Engineer: The target is a Bro-N domain-containing protein from Enterobacterales: MAALSIQPISFSFRETHDIRIHLINAEPWFCLKDVCEVLTVDRTSRLLRELDRKGWANCHTSTEGGEQQLVYVNEPNLYRIIFRSNKPEAKQFQNWVFDDVLPTIK

The starting nanobody, with both chains numbered sequentially, is: QVQLQESGGGLVQAGGSLRLSCAASGTSVEDNLMGWYRQAPGKEREFVATINPGDLTLYADSVKGRFTISRDNAKNTVYLQMNSLKPEDTAVYYCAVMDADRDFTTYWGQGTQVTVSS

Analyst: All structures and outcomes here are computed predictions, not measurements.

Engineer: The first round pairs M98Y and D101S in the binder's CDR3. M98 rests against target N58 and V71, while D101 has no consistent partner. What happens?

Analyst: The predicted effect is strongly negative, and no reliable pose emerges. Tyrosine may be too bulky, but either mutation could be responsible. The starting design remains the reference.

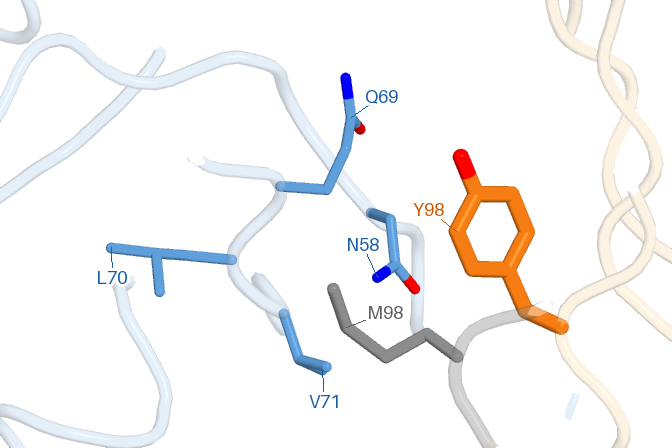
M98Y near target N58, Q69, L70 and V71, with the old side chain gray, the new one orange and target residues blue. Here and below, any dashes link polar atoms that lie close in one sampled model; the text counts only contacts that most of the models share.

Engineer: What about D31E in CDR1 with A100H in CDR3? D31 grazes target R53, and A100 lies against target W56.

Analyst: The predicted effect is positive, so this becomes the reference. E31 forms a salt bridge and a backbone hydrogen bond with target R53. H100 packs against target R49 and R53 and hydrogen-bonds to the latter, although M98 loses target V71. Both longer side chains reach new partners, so the credit is unclear.

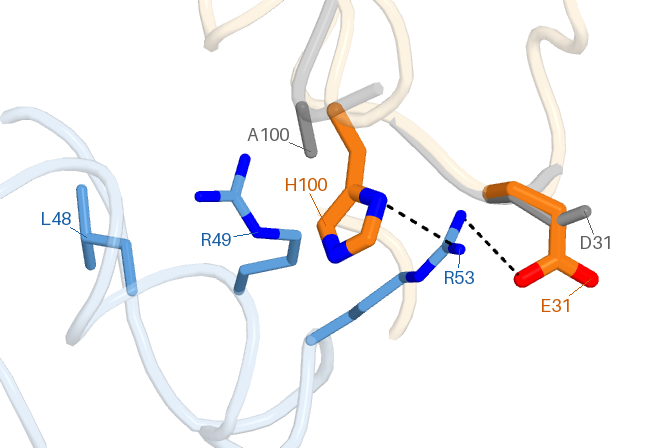
A100H and D31E with target L48, R49 and R53.

Engineer: Next are M98V and H100D. M98 now leans on target W56, and H100 on those two arginines.

Analyst: Their predicted effect is strongly negative. D100 makes a salt bridge with target R53, but V98 only brushes target W56 and N58. A charge pair apparently cannot replace the lost packing.

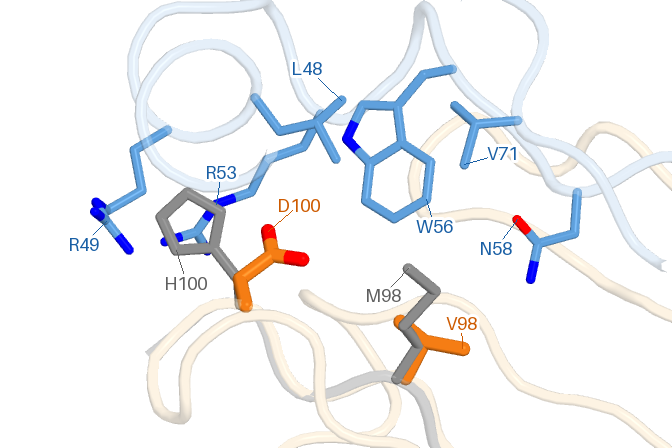
H100D and M98V with target L48, R49, R53, W56, N58 and V71.

Engineer: And H100A with D101S? H100 engages target R49 and R53, while D101 just reaches R53.

Analyst: A large negative effect is predicted, with no dependable pose. Losing a ring and a negative charge probably leaves little to hold those arginines.

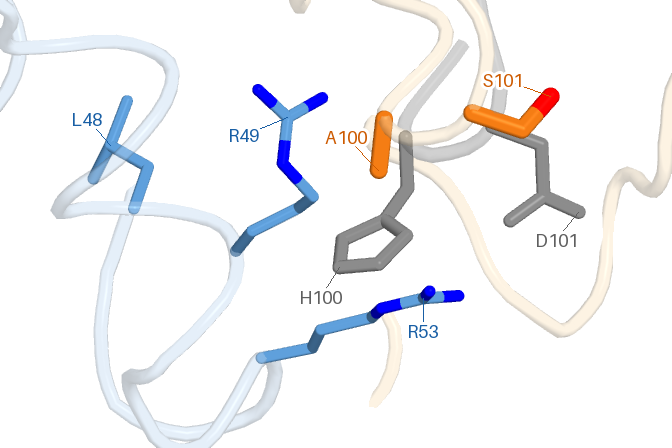
H100A and D101S with target L48, R49 and R53.

Engineer: How about L56W alone? This CDR2 leucine sits against target I24 and W29.

Analyst: The predicted effect is sharply negative, and the binder has no clear placement. That hydrophobic patch seems to accommodate leucine but not a broad, rigid indole.

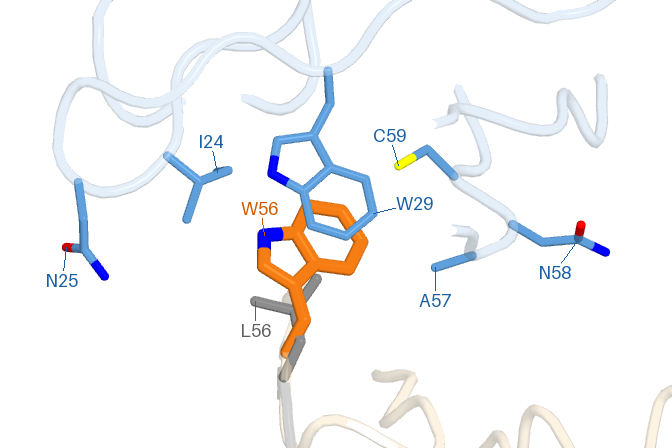
L56W with target I24, N25, W29, A57, N58 and C59.

Engineer: Take E31Q with P53W in CDR2. Both old residues contact target R53, E31 through its charge and backbone, P53 by packing.

Analyst: The pair has a strongly negative predicted effect and an uncertain pose. Glutamine cannot form the salt bridge and tryptophan may crowd the site, but this round cannot separate the two.

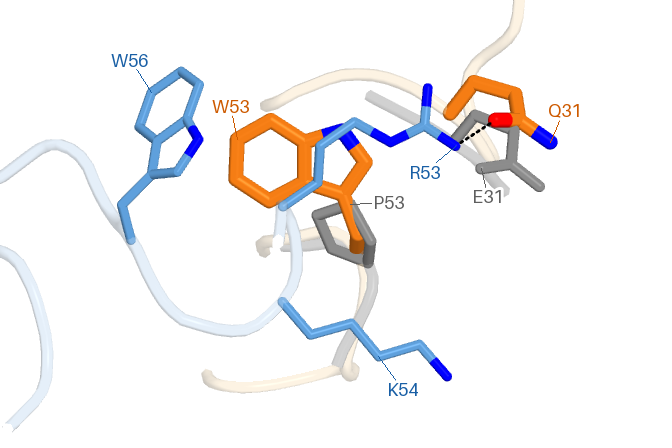
P53W and E31Q with target R53, K54 and W56.

Engineer: Also in CDR2, what of L58R and Y59V? L58 skims target I24, N58 and C59, and Y59 has no lasting contact.

Analyst: The prediction is heavily negative, without a trustworthy pose. Arginine might be unwelcome beside target I24, or losing the tyrosine might unsettle the binder itself.

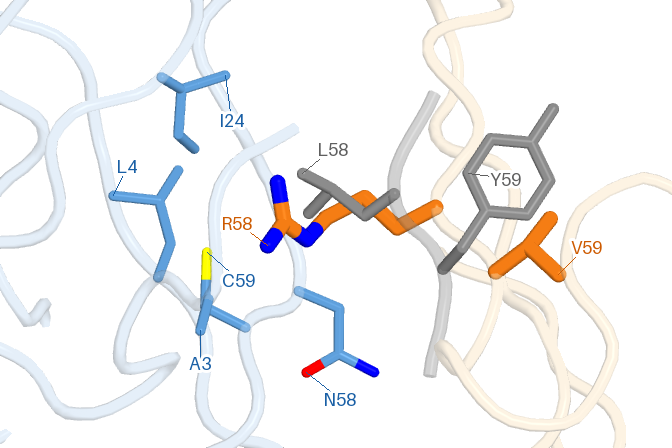
L58R and Y59V with target A3, L4, I24, N58 and C59.

Engineer: Then N52I with M98T? N52, in CDR2, hydrogen-bonds to the backbone of target K54 and W56, and M98 rests on W56.

Analyst: A strongly negative effect is predicted, and no pose stands out. Isoleucine's side chain cannot make those bonds, and threonine lacks methionine's reach. Either loss could matter.

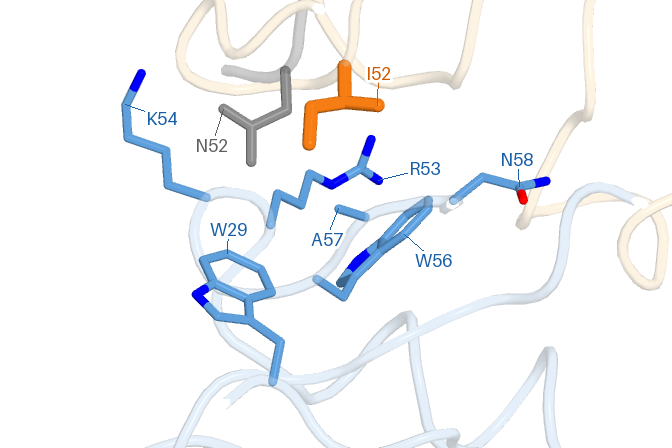
N52I with target W29, R53, K54, W56, A57 and N58.

Engineer: Suppose E31D restores the original aspartate. E31 has both a salt bridge and a backbone hydrogen bond to target R53.

Analyst: That has a positive predicted effect and sets a new reference. D31 keeps the hydrogen bond without the salt bridge, so the contacts don't explain the gain. Only A100H now differs from the start, which credits histidine with the earlier improvement.

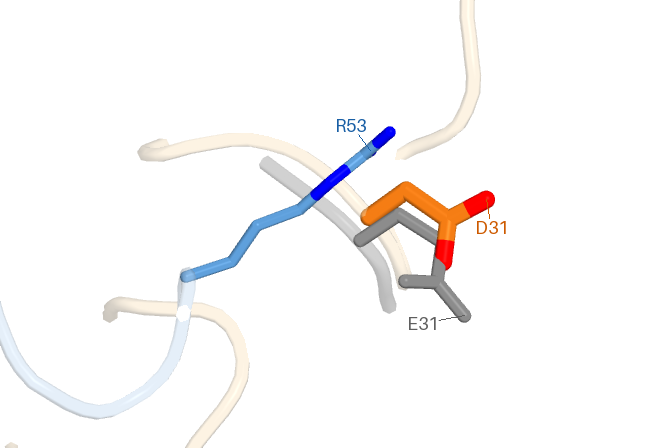
E31D with target R53.

Engineer: What about G54Y with M98L? G54, in CDR2, lightly touches target K54, and M98 lies on target W56.

Analyst: Together their predicted effect is strongly negative, with no reliable pose. Tyrosine adds considerable bulk and leucine adds a branch, and either might disturb the fit.

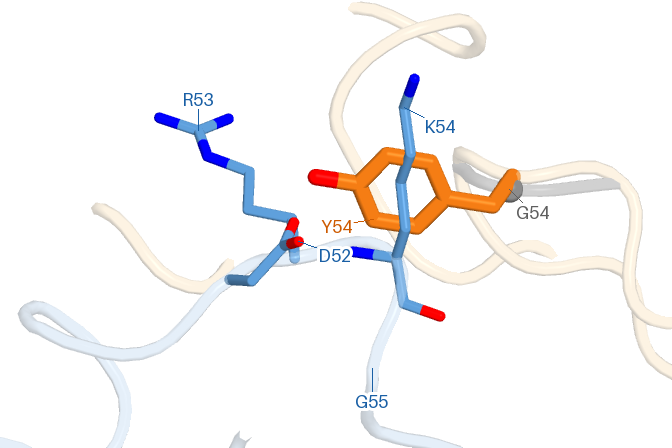
G54Y with target D52, R53, K54 and G55.

Engineer: And G54Y by itself, at that light contact with target K54?

Analyst: The predicted effect is again strongly negative and the pose unresolved. Tyrosine is enough to do this, so M98L remains unjudged. The loop may need glycine's small size or backbone freedom.

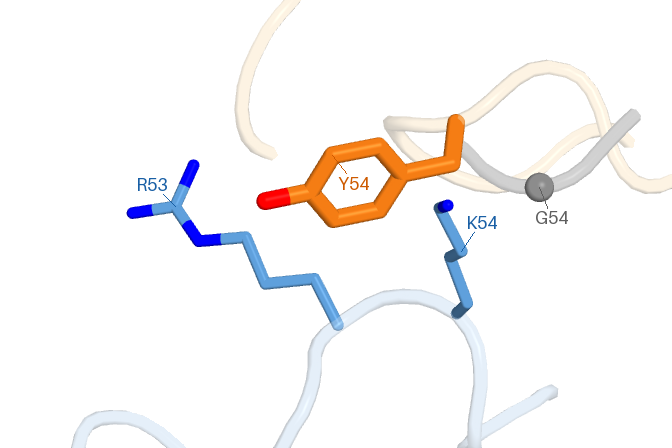
G54Y with target R53 and K54.

Engineer: Now G54Y, beside target K54, comes with T57P, at a CDR2 position lacking a steady partner.

Analyst: This too has a large negative predicted effect and no credible pose. Proline does not rescue the tyrosine, and its own influence is hidden.

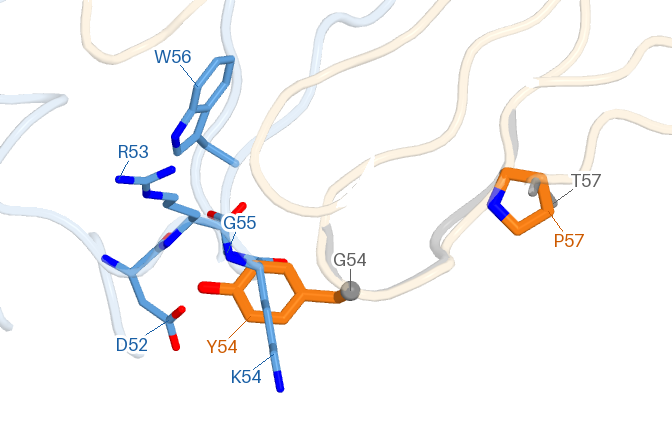
G54Y and T57P with target D52, R53, K54, G55 and W56.

Engineer: How does L58K fare? In this reference, L58 packs against target I24.

Analyst: Its predicted effect is strongly negative. K58 lies against target C59 instead. Elsewhere, D31 trades its hydrogen bond to target R53 for packing, M98 leaves target W56, and F104 shifts from target S45 toward L32 and V71. As with arginine, a positive charge seems a poor substitute for leucine here.

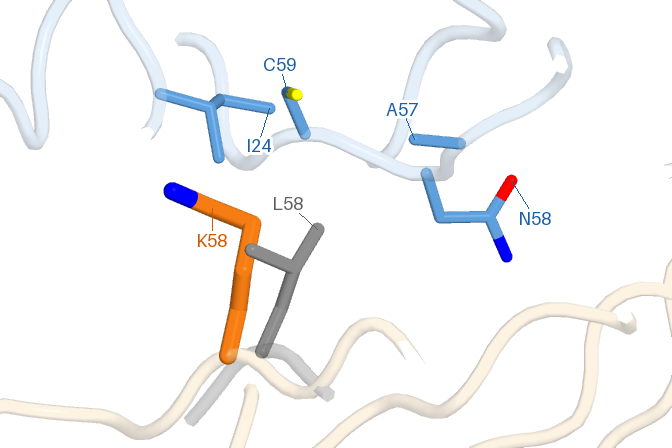
L58K with target I24, A57, N58 and C59.

Engineer: Consider D31Y and D103Y. D31 has its backbone bond to target R53, and D103, in CDR3, forms a salt bridge with target R49.

Analyst: The predicted effect is very negative, leaving no convincing pose. Two acids near arginines become large rings, so either bulk or lost charge could be the cause.

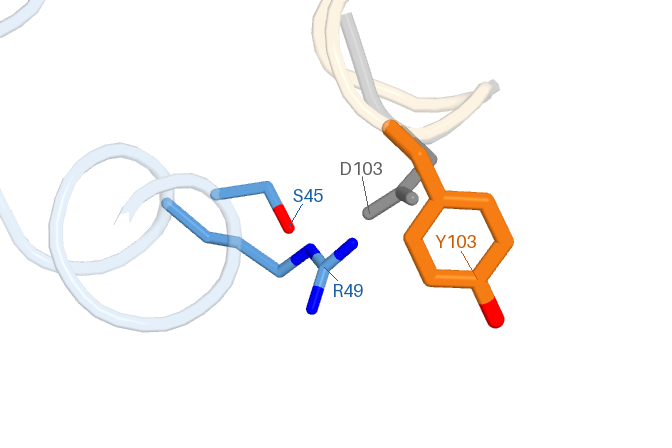
D103Y with target S45 and R49.

Engineer: What of D101P and F104W in CDR3? D101 grazes target R53, and F104 nestles against target S45, L48, R49 and W56.

Analyst: A large negative effect is predicted, and the placement is uncertain. Proline may distort the loop, or tryptophan may overfill phenylalanine's site.

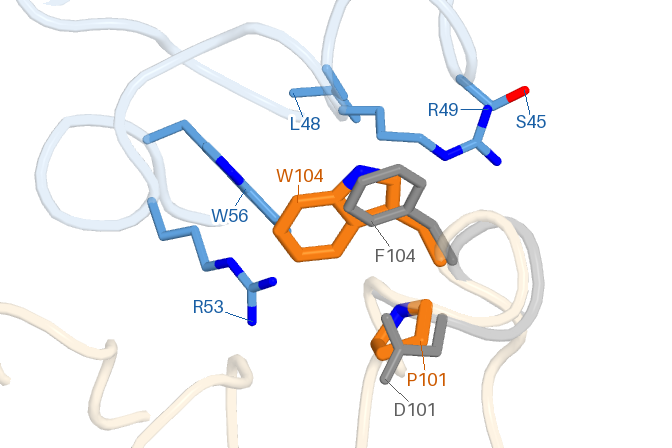
F104W and D101P with target S45, L48, R49, R53 and W56.

Engineer: Next come L33V and D103S. L33, in CDR1, contacts target W56 and N58, while D103 pairs with target R49.

Analyst: The predicted effect is strongly negative. V33 retains only target N58, and S103 just brushes target T44 and S45. M98 loses target W56 and F104 loses target R49, although H100 gains W56. Thinner packing or the missing salt bridge could explain it.

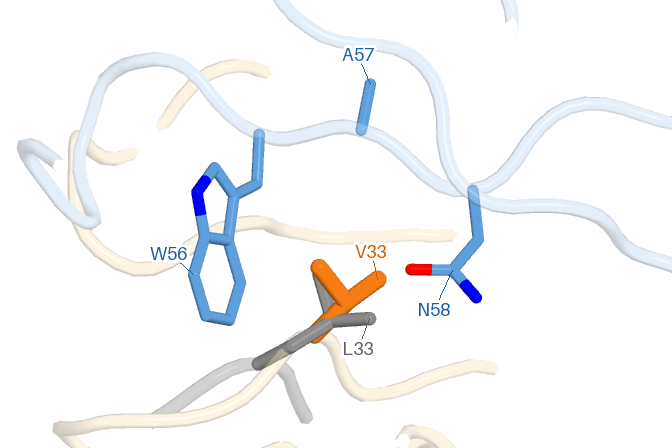
L33V with target W56, A57 and N58.

Engineer: And L33I with D101E? L33 lies on target W56 and N58, and D101 marginally contacts target R53.

Analyst: The predicted effect is negative, though milder. I33 keeps both partners and adds target A57, while E101 has no stable contact. D31 swaps its backbone bond to target R53 for a salt bridge, M98 loses target W56, and H100 loses target R49. Even conservative mutations appear to shift neighboring contacts.

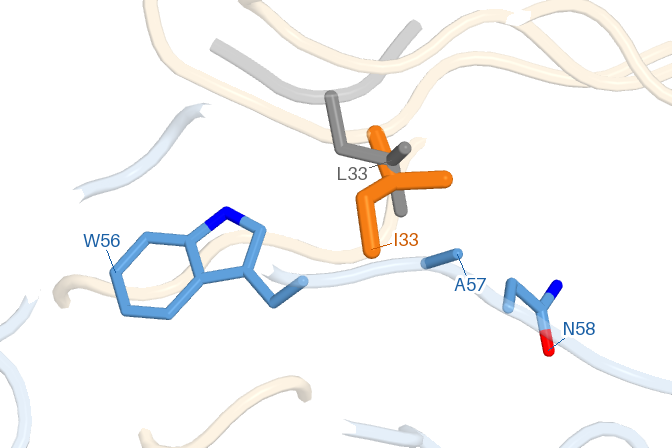
L33I with target W56, A57 and N58.

Engineer: How about H100W with F104I? H100 engages target R49 and R53, and F104 covers target S45, L48, R49 and W56.

Analyst: The predicted effect is roughly neutral, so the reference stands. W100 spreads across target L48, L51, R53 and W56, while I104 keeps just L48 and W56. D101 gains a salt bridge with target R53. Gains around the larger ring may offset the lost hydrogen bond and reduced packing at 104.

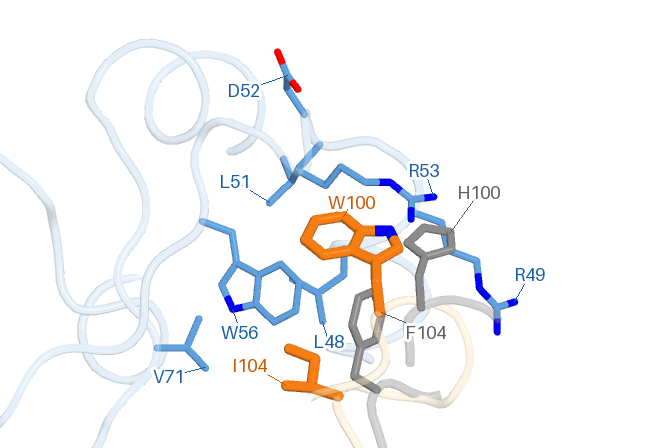
H100W and F104I with target L48, R49, L51, D52, R53, W56 and V71.

Engineer: What about P53A with D103S? P53 rests on target R53, and D103 has its salt bridge to target R49.

Analyst: A positive effect is predicted, making this the reference. A53 packs against target R53 and K54, and S103 makes a backbone hydrogen bond with target R43. H100 loses its bond to target R53 but bonds to L48's backbone and packs against W56. Alanine may let CDR2 settle differently, though neither mutation is isolated. The salt bridge at 103 looks dispensable, which casts suspicion on L33V in the earlier pairing.

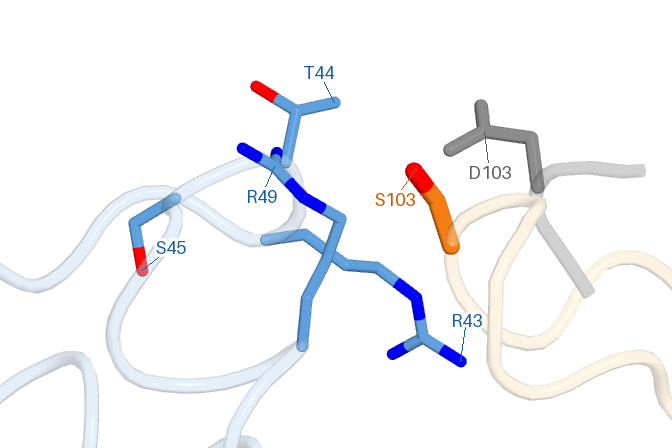
D103S with target R43, T44, S45 and R49.

Engineer: Which design is best overall?

Analyst: This one, carrying P53A, A100H and D103S. Its predicted effect relative to the start is strongly positive, and its modelled interface is confident: QVQLQESGGGLVQAGGSLRLSCAASGTSVEDNLMGWYRQAPGKEREFVATINAGDLTLYADSVKGRFTISRDNAKNTVYLQMNSLKPEDTAVYYCAVMDHDRSFTTYWGQGTQVTVSS

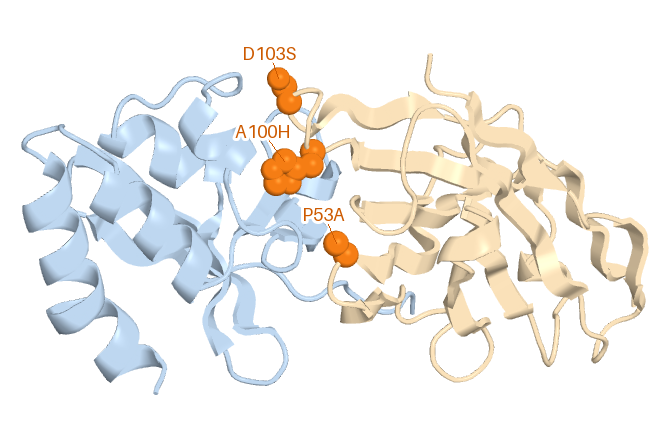
The final complex, with the target pale blue, the binder pale orange and side chains differing from the start as orange spheres.

Engineer: So what does this target want from a binder?

Analyst: The predictions favor close packing around target W56, supplied by binder L33, M98, H100 and F104. Position 100 suits a ring, with histidine also hydrogen-bonding to the backbone of target L48 and R49. They favor aspartates at binder 31 and 101 beside target R53, asparagine at 52 for the target backbone, and leucines at 56 and 58 near target I24. Small residues suit binder 53, 54 and 103, and framework Y37 and F47 rest against target Q69.

They disfavor large aromatics at binder 54 and 56 and positive charge at 58. Shortening 33 or 98 also looks risky, though that evidence comes from paired mutations. An added salt bridge is no guarantee of better predicted binding.